The target is a B30.2/SPRY domain-containing protein from Latimeria chalumnae.

Target sequence: HTHTTLYFPSWKQGIQATSMTVTLDPNTAHLKLTVSEDLTTLTLGSTRRKDLPDNLERFDTCACVLGSEGFTSGRHSWVVDVENQTYWILGVAAESANRKGKLCLRPELGYWTVGLDGGGYFAVTDKGETQLKMLMIPKKLLVCVDYKDGKVSFSIADDMSHIYTFTQKLKHKIFPFFCL

Starting binder sequence: MEKIETMRFLWGDGDNGEFAFELKGKKYSAYFEAESIDEETGEKSYRIKIYTRDGDPFEPNPKEELVKTVEIKAKSLEDLRKKLKEKAIEVLNQ

In silico complex, binder last:
């Protein structure tokens, strides 16, 4: 049984990016994922939810979910609590990105992500994965999107140290993205 | 003897999924599928098909050729990864 808790607190004061609370869209969640009633916590279970449809917007193979709100402009940021989690991938996804079958999480296919597994921390680029060296074990990650400048940035929210930035013109509506 | 430094989790839902790894400069995908579970312990028996692949992890539509099928019992994804590292070295060095 795998358990991951995602937390979306308010912005810290003094940061210029627009702060928002991100909630999870249960209609996009893989059937083994449970989204909490307040839409802020994601848990991976061992059995598929039988009471939910396998609709077109739902990830059917990879244990992933999207945030409820997508963006086409502006600056947006959110904090993800990853404390004590050993497997996760998170970032943003284009509305048009494929959600069925196994996913290829490259930016050219509409995914801008960083992750953690037994091999350490990584970012997924169009040239493959880039290993990331962390100065500390992050408990909370800050994801920032600057749509106009085409930047998707990841920082350790605990000390605001920079992790990785994708720089790419964003052409589509993008959503927060989470995978366990 | 060579090592597998990274057994990258590509996708999965606990029962089915894929790891990617490299051994002796060759790239592989290992697809796992749970065939049974010991309901008292939660330990799963996995059938794992190992393919060569012609691209890096997260490469779309890689060319793959089956080279081995193995079975591994594991109590968690991390346990499976650890055992698969050992088993892959054993069967692919032969």
């Amino acid at each position: 049984h795998t358990h991951t808790t995602l937390y979306f607190p308010s912005w810290k004061q003094g940061i210029q990016a627009t702060s928002m609370t991100v909630t999870l869209d249960p209609n996009t969640a893989h059937l083994k994922l449970t989204v909490s009633e307040d839409l802020t916590t994601l848990t991976l279970g061992s059995t598929r939810r039988k009471d939910l449809p396998d609709n077109l917007e739902r990830f059917d193979t990879c244990a992933c979910v999207l945030g409820s709100e997508g963006f086409t402009s502006g600056r947006h940021s959110w904090v993800v609590d990853v404390e004590n989690q050993t497997y996760w991938i998170l970032g943003v996804a284009a509305e048009s990105a494929n959600r069925k079958g196994k996913l290829c999480l490259r930016p050219e296919l509409g995914y801008w992500t960083v992750g953690l597994d037994g091999g350490g921390y990584f970012a997924v680029t169009d040239k493959g994965e880039t290993q990331l060296k962390m100065l500390m074990i992050p408990k909370k990650l800050l994801v920032c999107v600057d749509y106009k400048d085409g930047k998707v940035s990841f920082s350790i929210a605990d000390d605001m140290s920079h992790i990785y930035t994708f720089t790419q013109k964003l052409k589509h509506k993008i959503f927060p993205f989470f995978c366990l | 003897m060579e090592k597998i430094e990274t057994m990258r989790f590509l996708w999965g839902d606990g029962d089915n999924g894929e790891f990617a790894f490299e051994l002796k400069g060759k790239k592989y995908s290992a697809y796992f599928e749970a065939e049974s579970i010991d309901e008292e312990t939660g330990e799963k028996s996995y059938r794992i098909k190992i393919y060569t692949r012609d691209g890096d992890p997260f490469e779309p539509n890689p060319k793959e050729e089956l080279v081995k099928t193995v079975e591994i019992k594991a109590k968690s994804l991390e346990d499976l990864r650890k055992k698969l590292k050992e088993k892959a070295i054993e069967v692919l060095n032969q």

Every structure and outcome here is computed, and none is measured.

## Mutant 1

The mutant with binder arginine 8 to glutamine probably binds far less strongly. In the template, initially the starting design, Arg8 on the first strand lies against target Phe122 and forms salt bridges with target Asp117 and Glu129. The mutant has no reliable pose, plausibly because shorter, neutral glutamine cannot pair with these acids as arginine does.

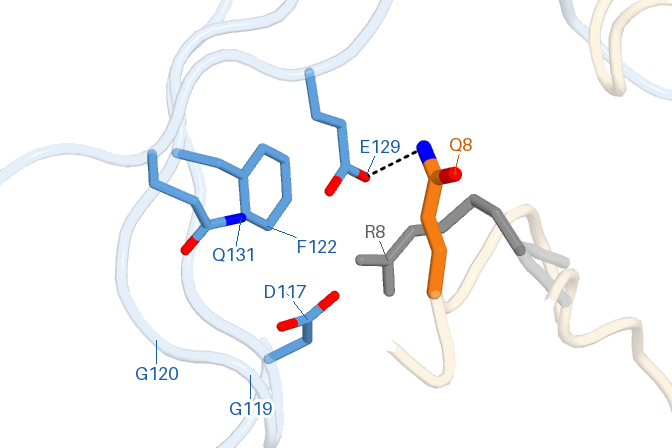
Arginine 8 to glutamine near target Asp117, Phe122 and Glu129, with the old side chain gray, the new one orange and target residues blue. Throughout, dashed lines are the polar contacts of just the one model drawn; only those that persist from model to model count as bonds in the text.

## Mutant 2

With arginine 8 to glutamate, aspartate 15 to lysine and glutamate 59 to aspartate, the binder is predicted to bind far worse than the template. Its placement becomes uncertain. The first replacement may repel the target's acids, the second reverses the charge paired with target Lys32, and the third shortens the partner of target Arg106. Their effects cannot be separated here.

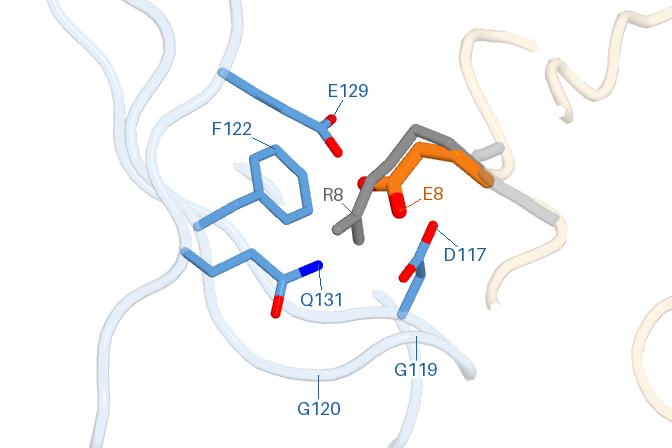
Arginine 8 to glutamate, overlaid on the earlier pose, with target Asp117, Phe122 and Glu129.

## Mutant 3

On changing aspartate 13 to tyrosine, predicted binding drops sharply. The binder's loop residue Asp13 holds target Lys32 through packing, a salt bridge and a backbone hydrogen bond. A bulky, uncharged ring presumably suits this basic site poorly, and no dependable pose emerges.

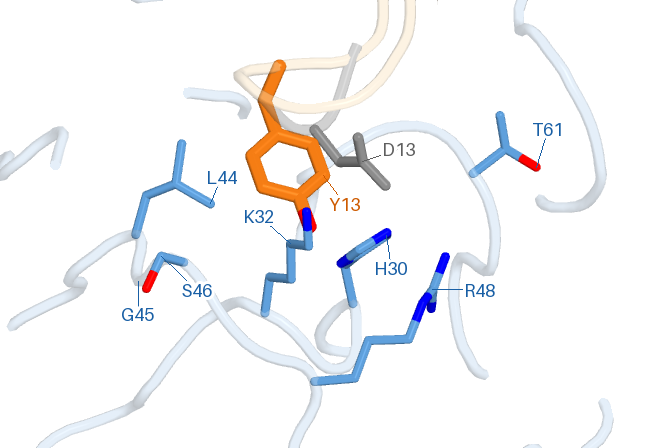
Aspartate 13 to tyrosine, overlaid on the earlier pose, with target His30, Lys32 and Arg48.

## Mutant 4

This mutant combines phenylalanine 32 to alanine, proline 60 to isoleucine and arginine 81 to lysine; modelled binding is greatly diminished. In the template, Pro60 rests on target Cys104, while Arg81 hydrogen-bonds to target Tyr87 and touches Gly118. Binder Phe32 has no steady target contact, though it may support the fold. With the pose unresolved, no single replacement can be blamed.

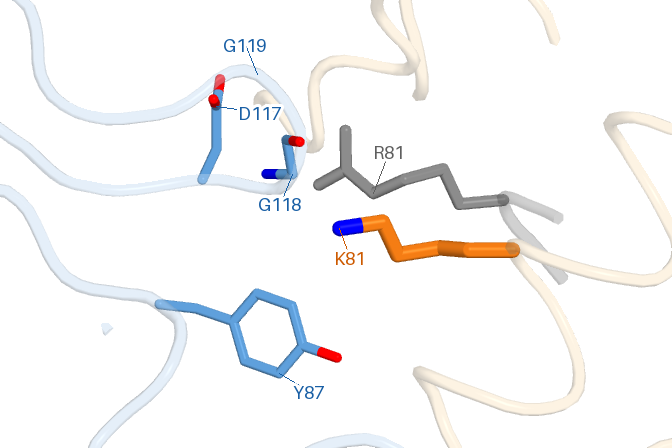
Arginine 81 to lysine, with target Tyr87, Asp117 and Gly118.

## Mutant 5

For glutamate 59 to tyrosine, the predicted direction of binding is downward. The binder's loop residue Glu59 forms a salt bridge with target Arg106, whereas the mutant cannot be placed with confidence. Lost charge or added bulk could be responsible.

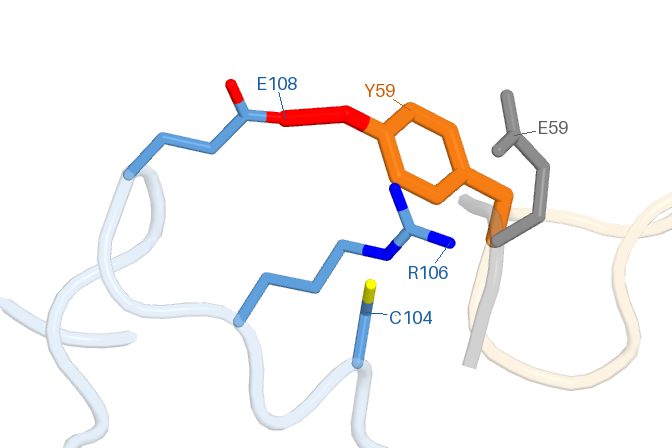
Glutamate 59 to tyrosine, with target Cys104, Arg106 and Glu108.

## Mutant 6

The arginine 81 to serine mutant probably binds much more weakly. From the binder's helix, Arg81 reaches target Tyr87 and Gly118. Serine is likely too short to span that gap, and the pose becomes unreliable.

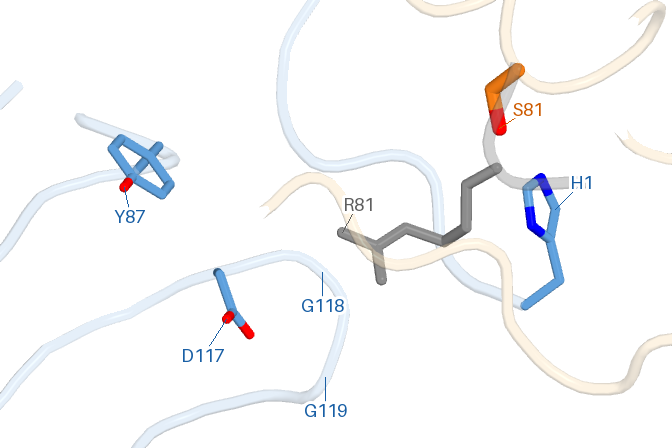
Arginine 81 to serine, with target Tyr87, Asp117 and Gly118.

## Mutant 7

Changing threonine 6 to aspartate gives far worse predicted binding than the template. Binder Thr6 only grazes target Glu129 and Gln131, so lost contacts hardly explain why no clear pose remains. A new negative charge beside Glu129 may be the cause.

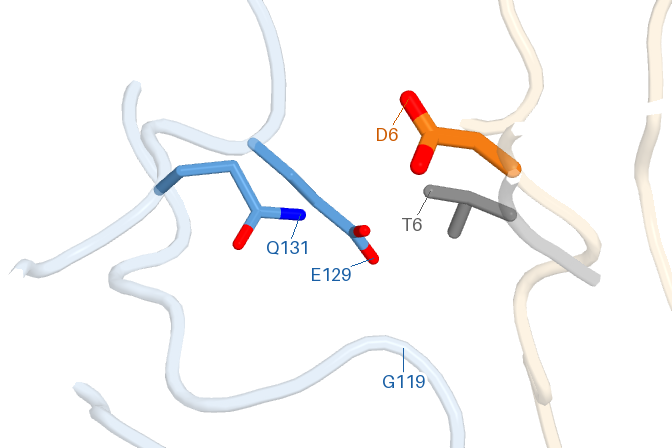
Threonine 6 to aspartate, with target Gly119, Glu129 and Gln131.

## Mutant 8

If phenylalanine 58 to tyrosine is applied, binding is expected to go up. In its binder loop, Phe58 packs against target Leu105, Phe122 and Val124, with a backbone hydrogen bond to Arg106. Tyr58 instead lies against Val124 and Glu129 and hydrogen-bonds to the latter, suggesting that a hydroxyl suits this polar edge. Binder Arg81 trades target Tyr87 and Gly118 for a salt bridge with Asp117. This mutant becomes the template.

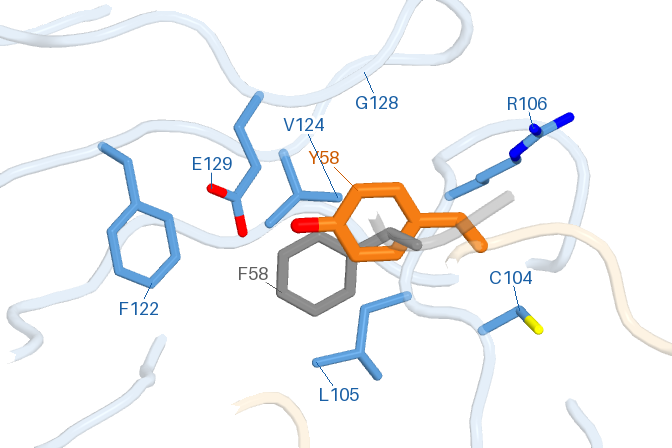
Phenylalanine 58 to tyrosine, with target Leu105, Phe122, Val124 and Glu129.

## Mutant 9

With proline 60 to phenylalanine, computed binding is severely diminished. Binder Pro60 sits against target Cys104, but the mutant finds no convincing pose. The large ring may crowd this spot, or the loop may need proline's rigidity.

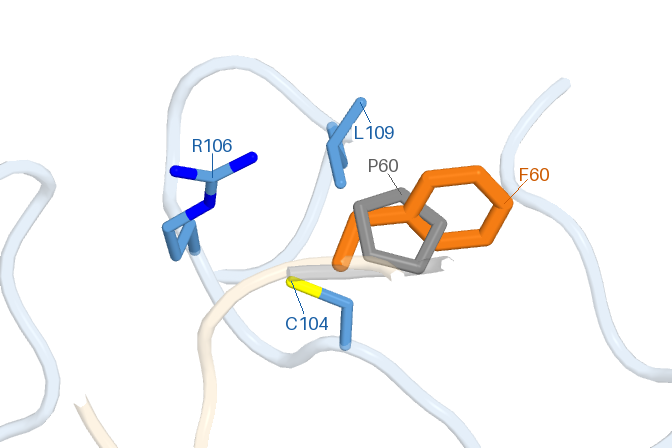
Proline 60 to phenylalanine, with target Cys104, Arg106 and Leu109.

## Mutant 10

Arginine 81 to lysine, now alone, sends predicted binding steeply downward. The template's Arg81 pairs with target Asp117. Lysine keeps the charge yet yields no trustworthy pose, which suggests that arginine's reach and broad hydrogen-bonding group matter too.

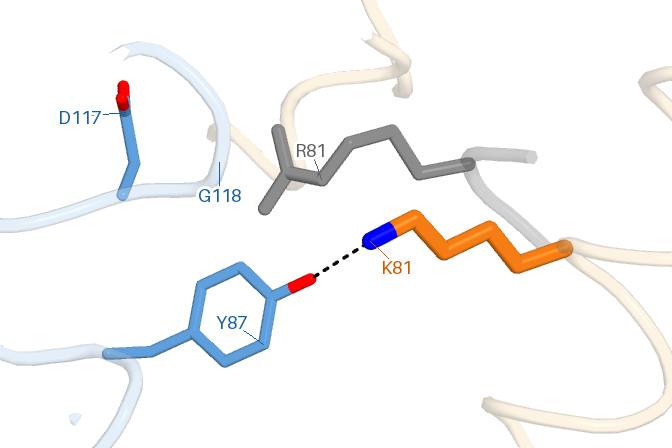
Arginine 81 to lysine, with target Tyr87, Asp117 and Gly118.

## Mutant 11

The mutant with alanine 34 to leucine, serine 45 to threonine and tyrosine 58 to leucine probably binds far less strongly. Its pose is uncertain. Leucine lacks the ring and hydroxyl that binder Tyr58 presents to target Val124 and Glu129. The other two strand positions make no lasting target contact, but larger side chains there could strain the fold.

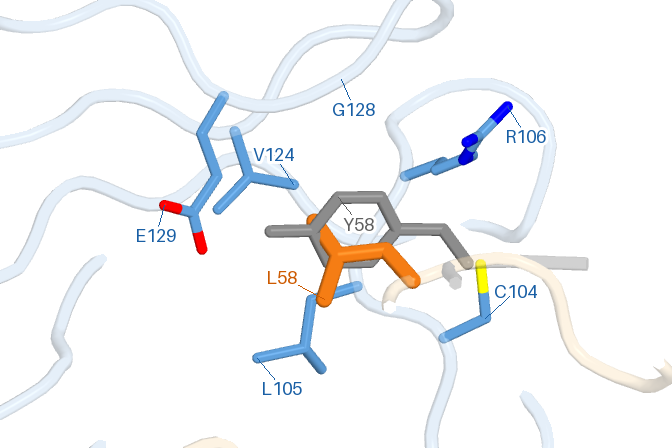
Tyrosine 58 to leucine, with target Cys104, Val124 and Glu129.

## Mutant 12

Next to the template, the arginine 8 to valine mutant is predicted to bind far worse. Valine suits a strand but cannot supply Arg8's salt bridges to target Asp117 and Glu129, and no firm pose results. As with glutamine, the missing length and charge are the likely cause.

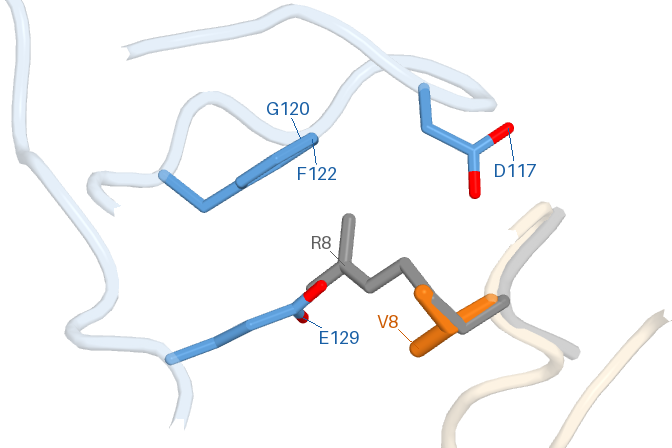
Arginine 8 to valine, overlaid on the earlier pose, with target Asp117, Phe122 and Glu129.

## Mutant 13

When leucine 77 to tyrosine is applied, modelled binding rises. Leu77, on the binder's helix, has no steady target contact in this template, whereas Tyr77 packs against target Tyr87. Binder Glu78 gains a hydrogen bond to Tyr87, Phe9 packs against target Asp117, and Arg81 exchanges its salt bridge for a hydrogen bond to the backbone of target Gly118. The larger ring may help seat the helix. This mutant is the new template.

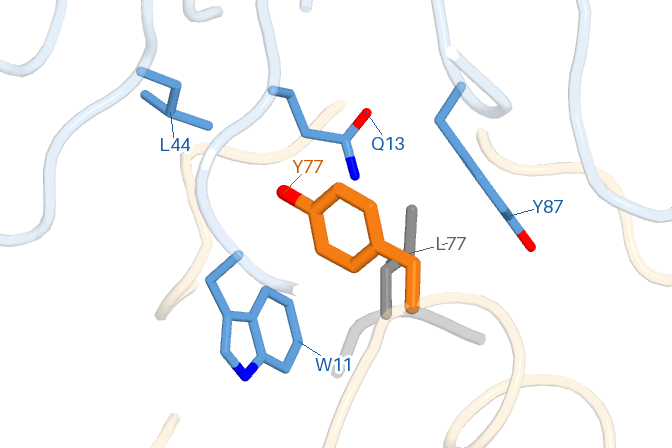
Leucine 77 to tyrosine, with target Trp11, Leu44 and Tyr87.

## Mutant 14

Here aspartate 15 to glutamate joins proline 57 to phenylalanine and tyrosine 77 to leucine; predicted binding is greatly diminished. The replacements lengthen the partner of target Lys32, alter a loop residue whose backbone hydrogen-bonds to target Lys102, and remove the ring lying on target Tyr87. No reliable pose remains. The reversal at 77 probably contributes, but its share is unknown.

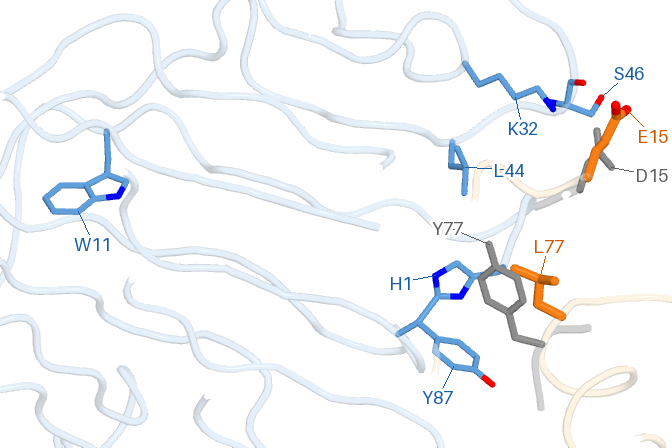
Aspartate 15 to glutamate and tyrosine 77 to leucine, with target Lys32 and Tyr87.

## Mutant 15

For isoleucine 48 to valine, predicted binding shows no clear direction. Neither side chain on the binder's fourth strand contacts the target steadily, and both are branched and hydrophobic, so the fold presumably tolerates either. The template keeps Ile48.

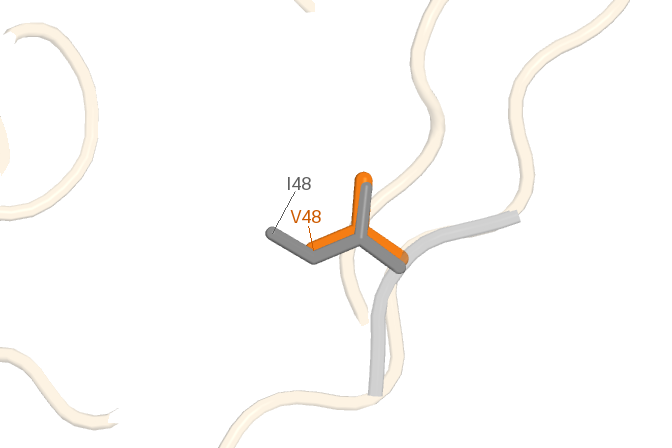
Isoleucine 48 to valine, with no target residue near enough to draw.

## Mutant 16

The mutant with isoleucine 37 to aspartate, tyrosine 46 to phenylalanine and arginine 81 to lysine probably binds much less strongly. Binder Phe46 and the Gly42 backbone gain contacts with target Trp11, while position 37 still makes none. However, Lys81 lets go of target Gly118, and binder Phe9, Tyr58 and Glu59 lose interactions with target Asp117, Glu129 and Arg106, respectively. Given mutant 10, lysine is the leading suspect.

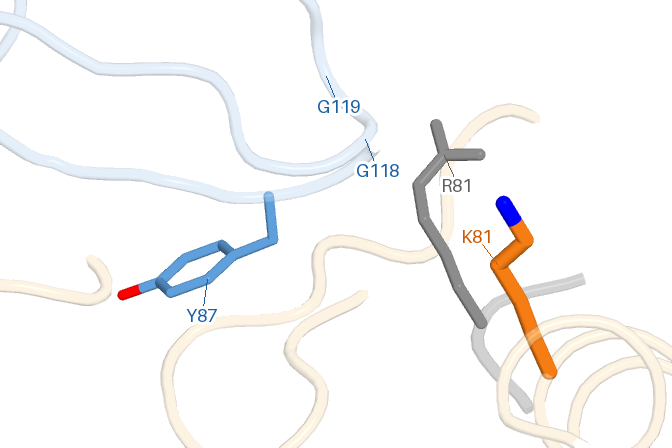
Arginine 81 to lysine, with target Tyr87, Gly118 and Gly119.

## Mutant 17

Compared with the template, the glutamate 59 to aspartate mutant is expected to bind worse. Asp59 loses the salt bridge to target Arg106 and only brushes target Lys102, probably because it is shorter. Binder Asp13 also loses its backbone hydrogen bond to target Lys32.

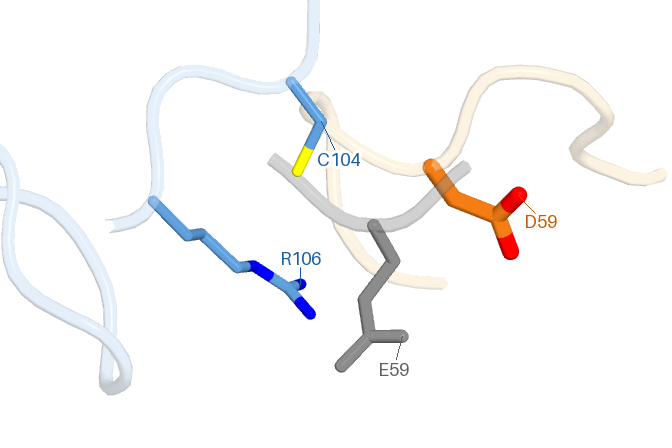
Glutamate 59 to aspartate, with target Cys104 and Arg106.

## Mutant 18

If glutamate 5 to lysine, isoleucine 37 to asparagine and aspartate 56 to glutamine are applied together, predicted binding goes up. Positions 5 and 37 make no steady target contact, and Gln56 skims target Lys127 as well as Gly128, which Asp56 already grazed. Binder Arg8 and Tyr31 gain hydrogen bonds to target Gln131 and Lys102, respectively, and Tyr58 gains packing against Cys104.

The Tyr58 hydrogen bond to target Glu129 and the Glu59 salt bridge both disappear, so neither seems essential. Reduced negative charge may help, but the contacts single out no replacement. All three are kept.

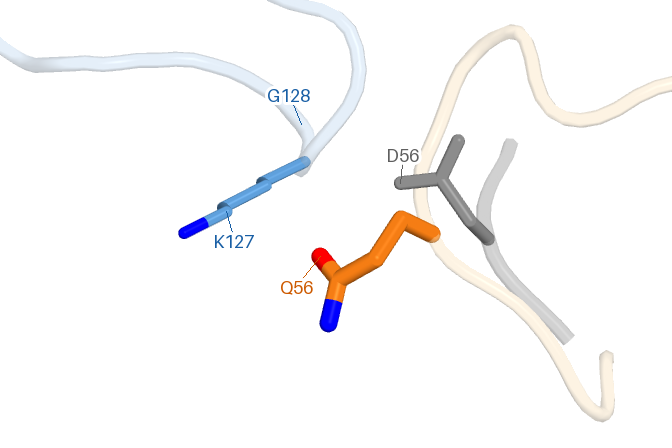
Aspartate 56 to glutamine, with target Lys127 and Gly128.

## What the predictions favor

Mutant 18 is the best design overall, with a confident modelled interface and far better predicted binding than the start. It carries Lys5, Asn37, Gln56, Tyr58 and Tyr77.

Final sequence: MEKIKTMRFLWGDGDNGEFAFELKGKKYSAYFEAESNDEETGEKSYRIKIYTRDGQPYEPNPKEELVKTVEIKAKSYEDLRKKLKEKAIEVLNQ

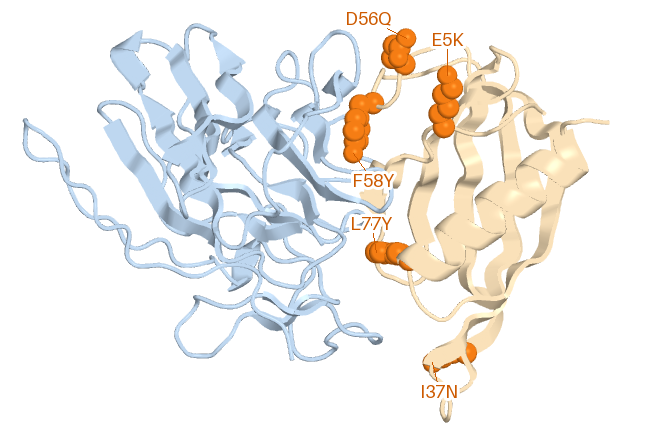
The final complex, with the target pale blue, the binder pale orange and side chains that differ from the start as orange spheres.

The predictions favor arginine at binder position 8, facing target Asp117, Phe122 and Glu129, and at 81, reaching target Gly118. They favor acidic Asp13 and Asp15 beside target Lys32, compact Pro60 on target Cys104, and tyrosines at 58, against target residues 104–106 and Val124, and at 77, against target Tyr87.

Binder Phe9, Trp11, Glu18 and Tyr31 add contacts with target Asp117, Cys62 and Lys102, though no mutant tests them. The models argue against shortening or neutralizing either arginine, placing an acid at 6, putting large rings at 13 or 60, and changing Glu59 to tyrosine or aspartate. Keeping the charge is not always enough, as Lys81 and Asp59 both lower predicted binding.